Researcher: The target is RNA 2',3'-cyclic phosphodiesterase from Rhodobacterales: MRAFLAIALSDAAIAALSRLQAGLPLGRPVAPENLHLTLAFLGDQPEEALEALHEELERLAVKPFTLHFTGLGRFGAAKPRLIFADVAPDPALLKLREDILRALRRAGLSAPKERFHPHVTLARLGGNAGSGREAEVLQGFFERFGDTLLPEVPVTCFGLYRSVLHPKGARYDRLADYGAAAI

The starting minibinder is: MSALDEIREFFEENGADSLKSLLVFRRMKEAGMSQDEIEDEIEEAAEENGNENLEFVLLFLLEEVFAE

Predicted starting complex, target first:
């Protein structure tokens, strides 16, 4: 089962990001219900490994905090690849990431090796993005929307998700939630 | 080892040490690969594997190499 840990966005943030996506009439936008901030990608894991991880994650004390978007960005040289919203690596977010890495190790799972670069992917762009017309559209998008202020995201929990690859796009199933000052 | 093989290894290992990734990308640049060619390989490996977060990190590091 391919799995990852992520923060779901507030309705206000999804609405604001969806409005940005609507201003970009090229590429493959991430479906609004799939917008998220990945905390850790787990890869393919047997159910027993995910059960062991679940027990560790239920022990985490998730203190409420706020995500702050820091701007829009893009990757790609001649061919644009990704459009994303950057997220500030605030101390509370970094602490949650570190607590998750410890939980992974306690459950006997490999922790991700890469540095944490918190972001929300908005769209994946096709190989033709970088021709004259697509490049002009993309430049126009950033001129109009590049300085858009995005709402803060209150965070009280994070989730375990299953990812299923489909020809028409990935589908994410939320398997569990952790935190929420649960009473 | 080909560029695709080295990039696929990052995804198979579920991550890449940043220093190792920068050294690999610098070697590819010195061998004459364009930024676009390396990005094509990253995108292909990410679509096969599904680790979109690693794809983001590798693209981030690659931009640093080509900005040098």
């Amino acid at each position: 089962m391919r799995a990852f840990l992520a923060i779901a966005l507030s309705d206000a943030a999804i609405a604001a990001l969806s409005r940005l996506q609507a201003g970009l009439p090229l590429g493959r936008p991430v479906a609004p219900e799939n917008l998220h901030l990945t905390l850790a990608f787990l890869g393919d894991q047997p159910e027993e490994a995910l059960e062991a991880l679940h027990e560790e994650l239920e022990r985490l004390a998730v203190k409420p905090f706020t995500l702050h978007f820091t701007g829009l960005g893009r990757f790609g040289a001649a061919k644009p690849r990704l459009i994303f919203a950057d997220v500030a690596p605030d101390p509370a977010l970094l602490k949650l990431r570190e607590d998750i890495l410890r939980a992974l190790r306690r459950a006997g799972l490999s922790a991700p090796k890469e540095r944490f670069h918190p972001h929300v992917t908005l769209a994946r762009l096709g190989g033709n993005a970088g021709s004259g017309r697509e490049a002009e559209v993309l430049q126009g998008f950033f001129e109009r929307f590049g300085d858009t202020l995005l709402p803060e995201v209150p965070v009280t929990c994070f989730g375990l998700y299953r990812s299923v690859l489909h020809p028409k796009g990935a589908r994410y199933d939320r398997l569990a939630d952790y935190g929420a000052a649960a009473i | 080892m080909s560029a695709l093989d080295e990039i696929r290894e990052f995804f198979e290992e579920n991550g890449a040490d940043s220093l190792k990734s920068l050294l690999v990308f610098r070697r590819m640049k010195e061998a004459g690969m364009s930024q676009d060619e390396i990005e094509d390989e990253i995108e292909e490996a990410a679509e096969e594997n599904g680790n979109e977060n690693l794809e983001f990190v590798l693209l981030f590091l690659l931009e640093e190499v080509f900005a040098e």

Modeller: Every structure and binding effect here is a prediction, presumably a sensible guess, but never a measurement.

Researcher: What do binder mutations Gly50Phe, Glu55Pro, Glu63Ile and Glu64Ile do together?

Modeller: Glu55 forms a salt bridge with target Arg124 and Glu63 rests against target Phe75, while the other two hardly reach the target. The set is expected to hurt badly, leaving no reliable pose. Proline may distort binder helix 4 as well as removing a salt bridge, but its effect isn't isolated.

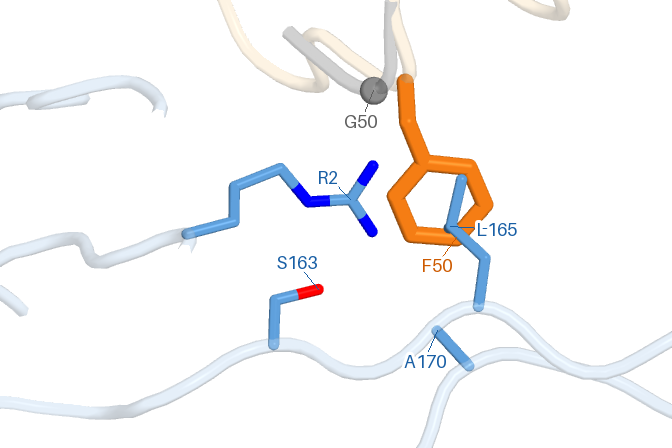
Gly50Phe is overlaid on the earlier pose near target Arg2, Ser163 and Leu165, with the old side chain gray, the new orange and target residues blue. Here and below, any dashes link polar atoms that lie close in one sampled model; some don't hold up in repeat predictions, and the text doesn't count them.

Researcher: And Leu61Ile alone?

Modeller: Leu61 only grazes target Arg115. No real change is expected, so the starting sequence remains the working design. Isoleucine finds no lasting contact, which suggests a peripheral position.

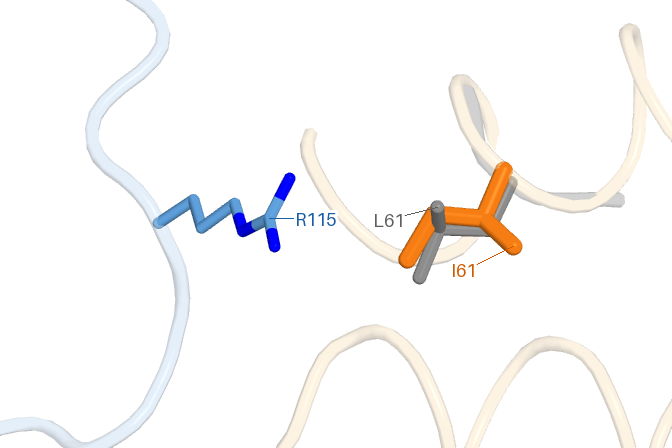
Leu61Ile is shown beside target Arg115.

Researcher: What about Asp40Pro, Leu59His, Glu63Arg and Glu64Lys?

Modeller: Asp40 pairs with target Lys79 and Arg81. Leu59 lies against target Phe75 and Leu82, Glu63 also meets Phe75, and Glu64 skims target Arg115. This mutant is expected to hurt severely, and it can't be placed with confidence. A proline in helix 3, lost hydrophobic packing and added positive charge near a basic surface could all contribute.

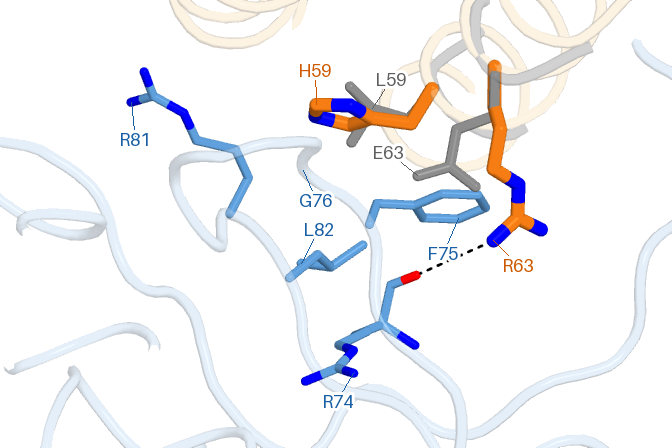
Leu59His and Glu63Arg appear with target Arg74, Phe75, Arg81 and Leu82.

Researcher: How does Phe60Arg fare?

Modeller: Phe60, in helix 4, sits against target Phe75 and His117. The mutation is expected to help, and it enters the working design. Arginine keeps both contacts and adds a salt bridge to target Asp86. Its long stem probably replaces the ring's packing while its charged tip reaches a partner that phenylalanine can't use.

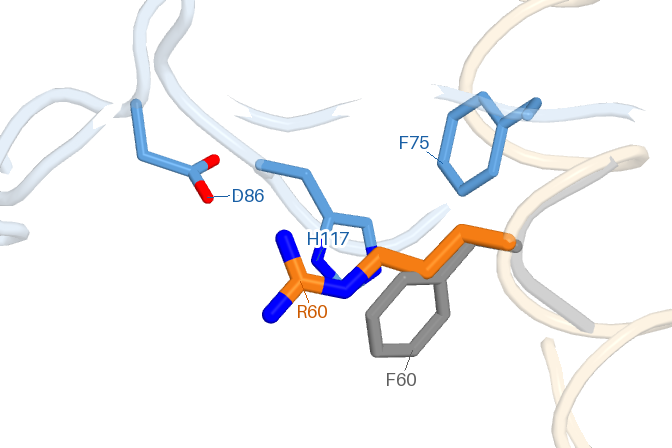
Phe60Arg is shown among target Phe75, Asp86 and His117.

Researcher: What does Asn49Tyr do on that background?

Modeller: Asn49, at the end of helix 3, brushes target Arg2 and Phe41. The predicted effect is neutral, so the mutation isn't kept. Tyrosine makes the same faint contacts, apparently finding little use for its ring.

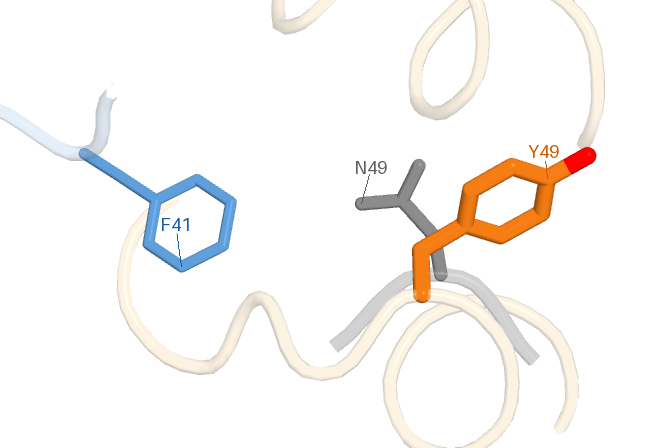
Asn49Tyr appears next to target Phe41.

Researcher: And Ala16Leu, Asp36Ser, Glu55Lys and Arg60Gln?

Modeller: Ala16 grazes target Lys113 and Glu114. Asp36, Glu55 and Arg60 form salt bridges with target Arg81, Arg124 and Asp86, respectively. The combination is expected to hurt a great deal. All three bridges vanish, and new hydrogen bonds, including Ser36 to target Arg81 and Gln60 to target His117, seem poor compensation.

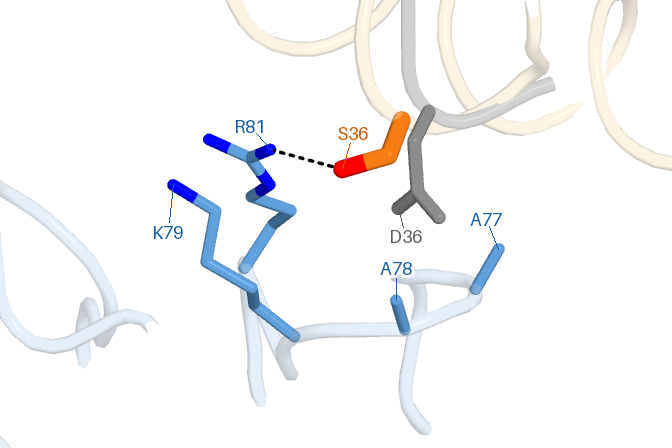
Asp36Ser is shown with target Ala77, Ala78, Lys79 and Arg81.

Researcher: What happens with Asp17Pro and Val57Ser?

Modeller: Asp17, in a loop, just reaches target Lys113, and Val57 leans on target Glu114 and His117. The pair is expected to help, and both join the working design. Ser57 still meets Glu114 and now hydrogen bonds to His117, while Pro17 stays at the margin. A small polar residue may suit that polar patch, or proline may steady the loop; the two can't be separated here.

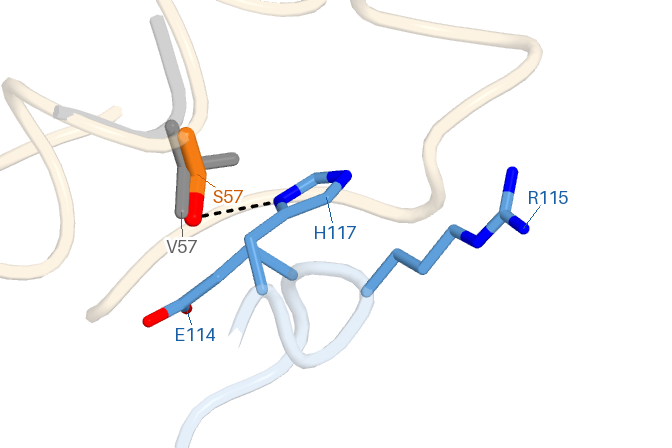
Val57Ser appears with target Glu114, Arg115 and His117.

Researcher: How about Glu39Asn with Asn49Leu?

Modeller: Glu39 lies along target Gly76, hydrogen bonds to the backbone of target Ala77 and pairs with target Arg81. Asn49's backbone bonds to target Arg2. These mutations are expected to hurt. Asn39 retains only packing against Arg81, and Leu49 has no stable contact. Losing glutamate's charge and reach is a plausible cause.

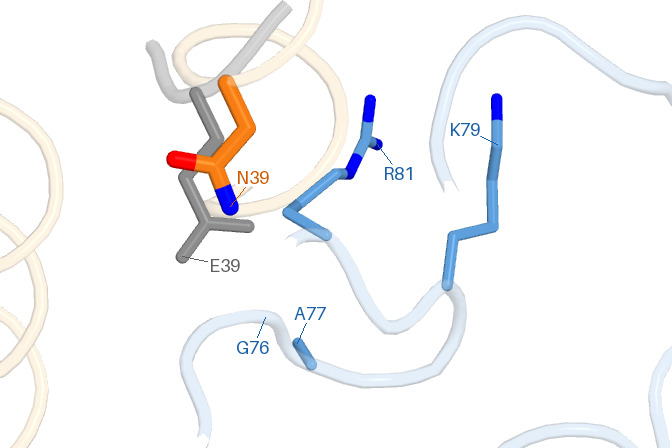
Glu39Asn is shown near target Gly76, Ala77, Lys79 and Arg81.

Researcher: And Gln35Leu with Phe56Ile?

Modeller: Gln35 touches target Ala77, while Phe56 nestles among target Phe75, Leu82, Phe84, His117 and His119. This mutant is expected to hurt considerably. Leu35 adds contact with target Ala78, but Ile56 no longer reaches Phe84. A shorter, branched side chain probably fills this aromatic pocket poorly, though Leu35 may share the blame.

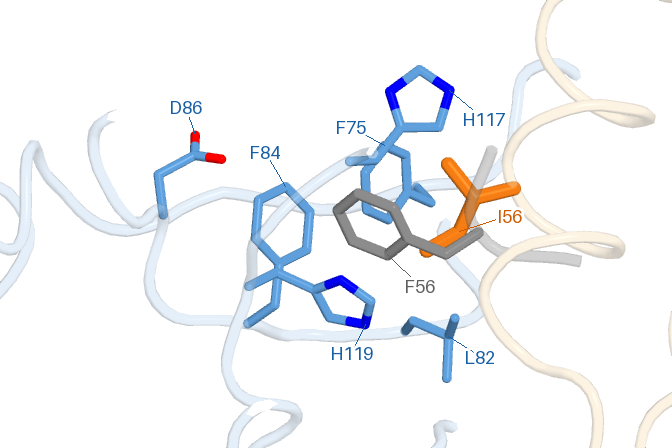
Phe56Ile appears among target Phe75, Leu82, Phe84, His117 and His119.

Researcher: What of Asn51Thr, Glu52Pro, Ser57His and Arg60Lys?

Modeller: Asn51 rests on target Phe41, and Glu52 skims target Arg124. Ser57 bonds to target His117, and Arg60 pairs with target Asp86. Together the mutations are expected to hurt sharply. Thr51, His57 and Lys60 preserve the packing, but both of those polar links disappear, and Pro52 only grazes target Tyr172. Positive charge alone seems insufficient to engage Asp86 in this mutant.

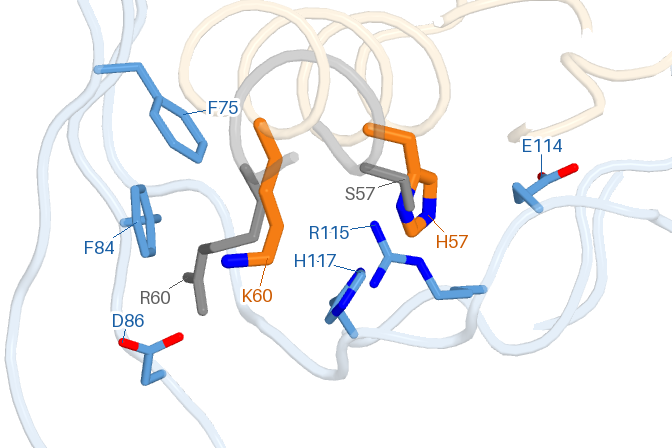
Arg60Lys and Ser57His are shown with target Phe75, Asp86, Glu114 and His117.

Researcher: What do Glu30Arg and Ser57Gln do?

Modeller: Glu30 has no regular partner on the target, whereas Ser57 engages target Glu114 and His117. The pair is expected to hurt. Gln57 touches both residues without the hydrogen bond, so it may be too long for this spot. Arg30 stays out of contact, although its reversed charge could matter.

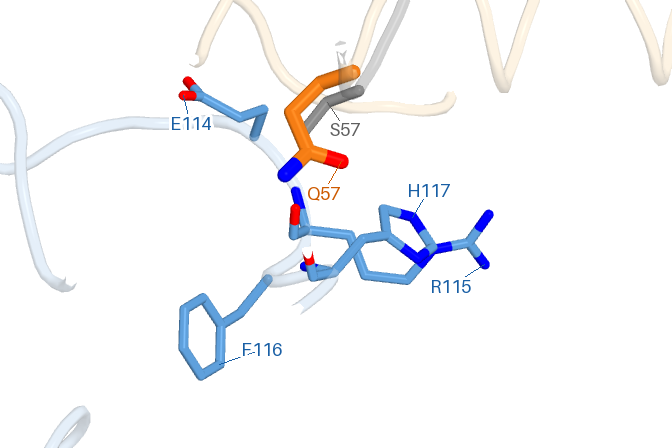
Ser57Gln appears beside target Glu114, Arg115, Phe116 and His117.

Researcher: And Ala16Trp with Arg60Val?

Modeller: Ala16 lightly contacts target Lys113 and Glu114, and Arg60 spans target Phe75, His117 and Asp86. This is expected to hurt. Tryptophan gains nothing, and valine keeps the packing but loses the salt bridge. That fits the idea that position 60 benefits from more than hydrophobic contact.

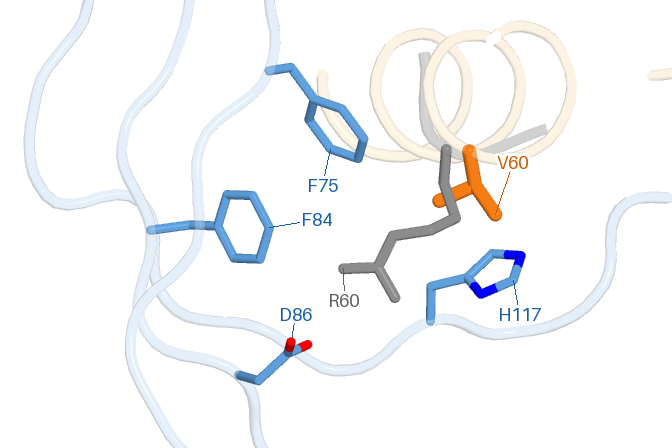
Arg60Val is shown with target Phe75, Phe84, Asp86 and His117.

Researcher: How do Pro17Glu and Glu43Met fare?

Modeller: Pro17 brushes target Lys113, and Glu43 forms a salt bridge with target Arg81. Binding is expected to stay about level, so the working design stands. Glu17 settles against Lys113, and Met43 against target Arg81 and Leu82. New packing may offset the lost bridge, particularly as other binder acids already surround Arg81.

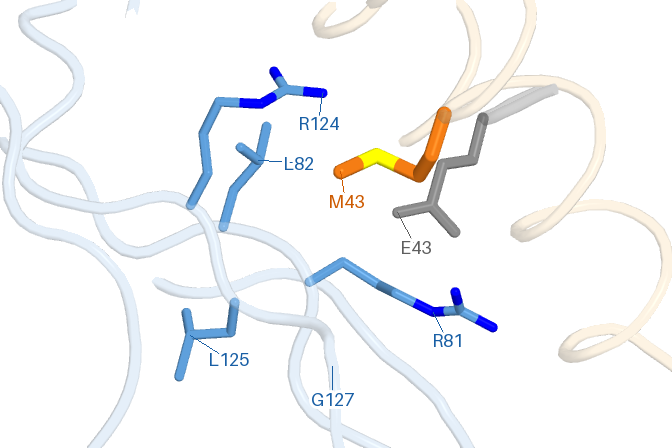
Glu43Met appears near target Arg81, Leu82 and Arg124.

Researcher: What about Ser18Val, Asp40Glu, Glu55Leu and Leu59Lys?

Modeller: Ser18 grazes target Arg115, and Leu59 meets target Phe75. Asp40 pairs with target Lys79 and Arg81, and Glu55 with target Arg124. The set is expected to hurt heavily. Val18 rests on Arg115 and Glu40 keeps both bridges, but Leu55 loses contact and Lys59 brings a charge against Phe75. Those two changes look the likeliest causes.

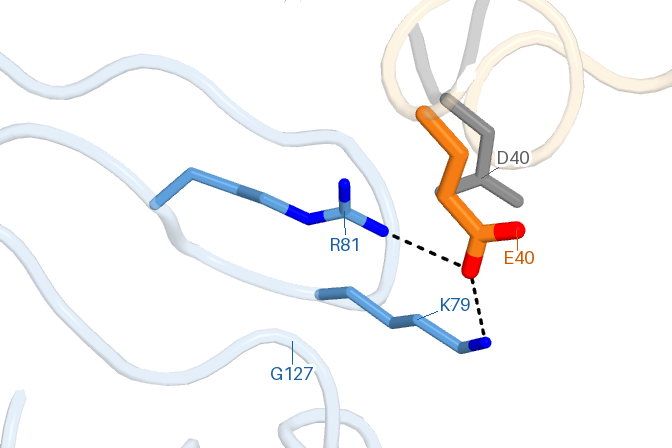
Asp40Glu is shown with target Lys79, Arg81 and Gly127.

Researcher: And Leu54Glu by itself?

Modeller: Leu54, in helix 4, lies against target Glu114. This single mutation is expected to hurt greatly. The binder shifts, Glu54 ends up against target Phe41, and binder Glu13 and Asn14 lose their hydrogen bonds to target Lys113. Repulsion between Glu54 and Glu114 is a reasonable explanation, along with the loss of leucine's packing.

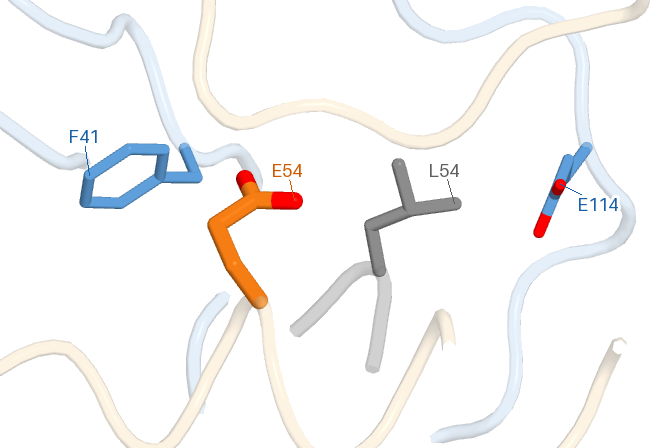
Leu54Glu appears with target Phe41 and Glu114.

Researcher: What comes of Glu39Asp, Glu43Met, Asn49His and Glu63Asp?

Modeller: Glu39 and Glu43 both pair with target Arg81, and Glu39 also reaches target Gly76 and Ala77. Asn49 bonds to target Arg2, and Glu63 touches target Phe75. The mutant is expected to hurt. His49 and Asp63 keep their contacts, and Met43 trades its bridge for packing. Asp39 holds Arg81 but falls short of Gly76 and Ala77, suggesting that length matters there as well as charge.

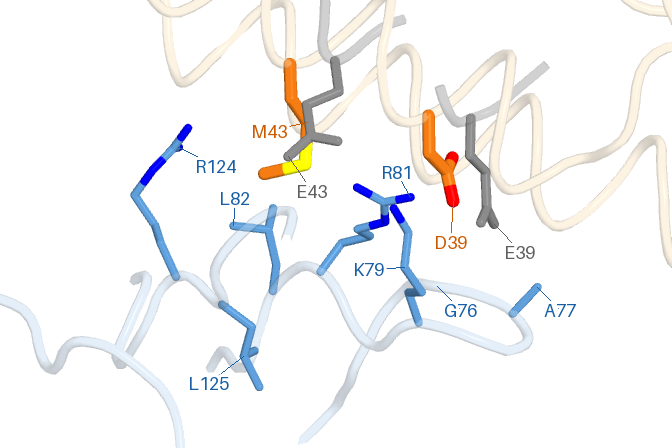
Glu39Asp and Glu43Met are shown near target Gly76, Ala77, Arg81 and Arg124.

Researcher: How about Ser18Asp, Glu43Met, Asn49Tyr and Phe56Tyr?

Modeller: Ser18 skims target Arg115, Glu43 pairs with target Arg81, Asn49 bonds to target Arg2, and Phe56 fills the aromatic pocket. This combination is expected to help, and it becomes the working design. Tyr56 keeps all the ring's packing and adds a hydrogen bond to target Asp86. Asp18 bonds to the backbone of Arg115, Met43 lies against target Arg81 and Arg124, and Tyr49 keeps the backbone bond, though Ser57 loses its bond to target His117. Met43 and Tyr49 each appear in earlier neutral mutants, which hints at Tyr56 or Asp18 without isolating either.

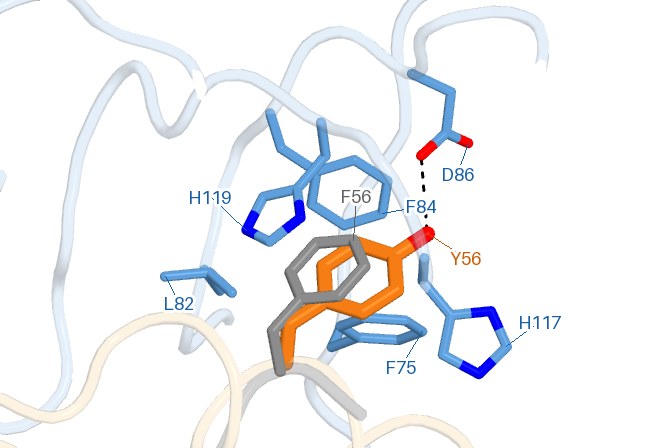
Phe56Tyr appears among target Phe75, Leu82, Phe84, Asp86, His117 and His119.

Researcher: And Asp36Tyr with Leu59Val?

Modeller: Asp36 touches target Ala78 and holds target Arg81 through a salt bridge and a backbone hydrogen bond. Leu59 covers target Phe75 and Leu82. The pair is expected to hurt severely, and no trustworthy pose emerges. With no new contacts to inspect, the lost charge and the shortened hydrophobic side chain are only suspects.

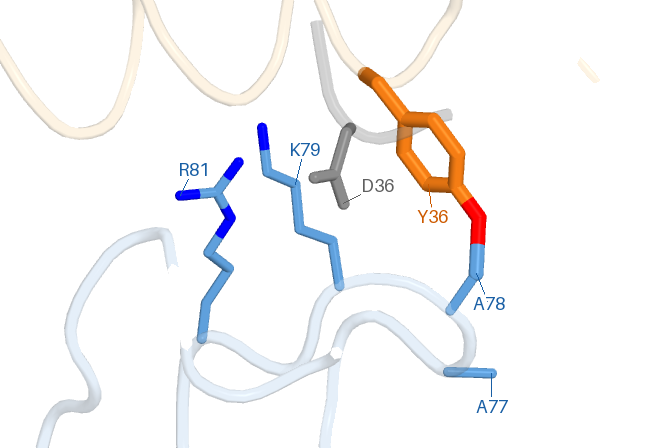
Asp36Tyr is shown with target Ala77, Ala78, Lys79 and Arg81.

Researcher: Which design comes out best overall?

Modeller: The one carrying Asp17Pro, Ser18Asp, Glu43Met, Asn49Tyr, Phe56Tyr, Val57Ser and Phe60Arg. Together these are expected to help greatly relative to the start, and the interface is confidently predicted. Its sequence is: MSALDEIREFFEENGAPDLKSLLVFRRMKEAGMSQDEIEDEIMEAAEEYGNENLEYSLLRLLEEVFAE

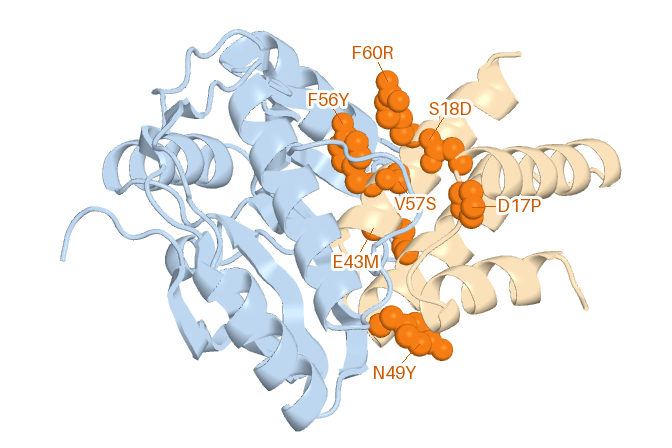
The whole final complex shows the target in pale blue and the binder in pale orange, with side chains that differ from the start as orange spheres.

Researcher: So what does this target want from a binder?

Modeller: The predictions favor an interface carried by two helices. On binder helix 3, acidic Asp36, Glu39 and Asp40 gather around target Lys79 and Arg81, with glutamate's length at 39 reaching the neighboring target backbone. Position 43 can give up its charge for methionine's packing.

On helix 4, they favor an aromatic ring at 56 for the pocket around target Phe75, Phe84 and His117, with leucine at 54 and 59, glutamate at 55 facing target Arg124, and a small serine at 57. Target Asp86 seems to reward a polar partner. Binder Arg60 supplies that at first; in the final model Tyr56 bonds to it while Arg60 keeps its packing.

The predictions argue against an acid at 54, near target Glu114. Mutants that put proline into these helices, remove the acids at 36, 39 or 55, shrink residue 56, enlarge residue 57, or replace Leu59 or Arg60 also fare poorly, though each carries several mutations, so those individual lessons are less certain.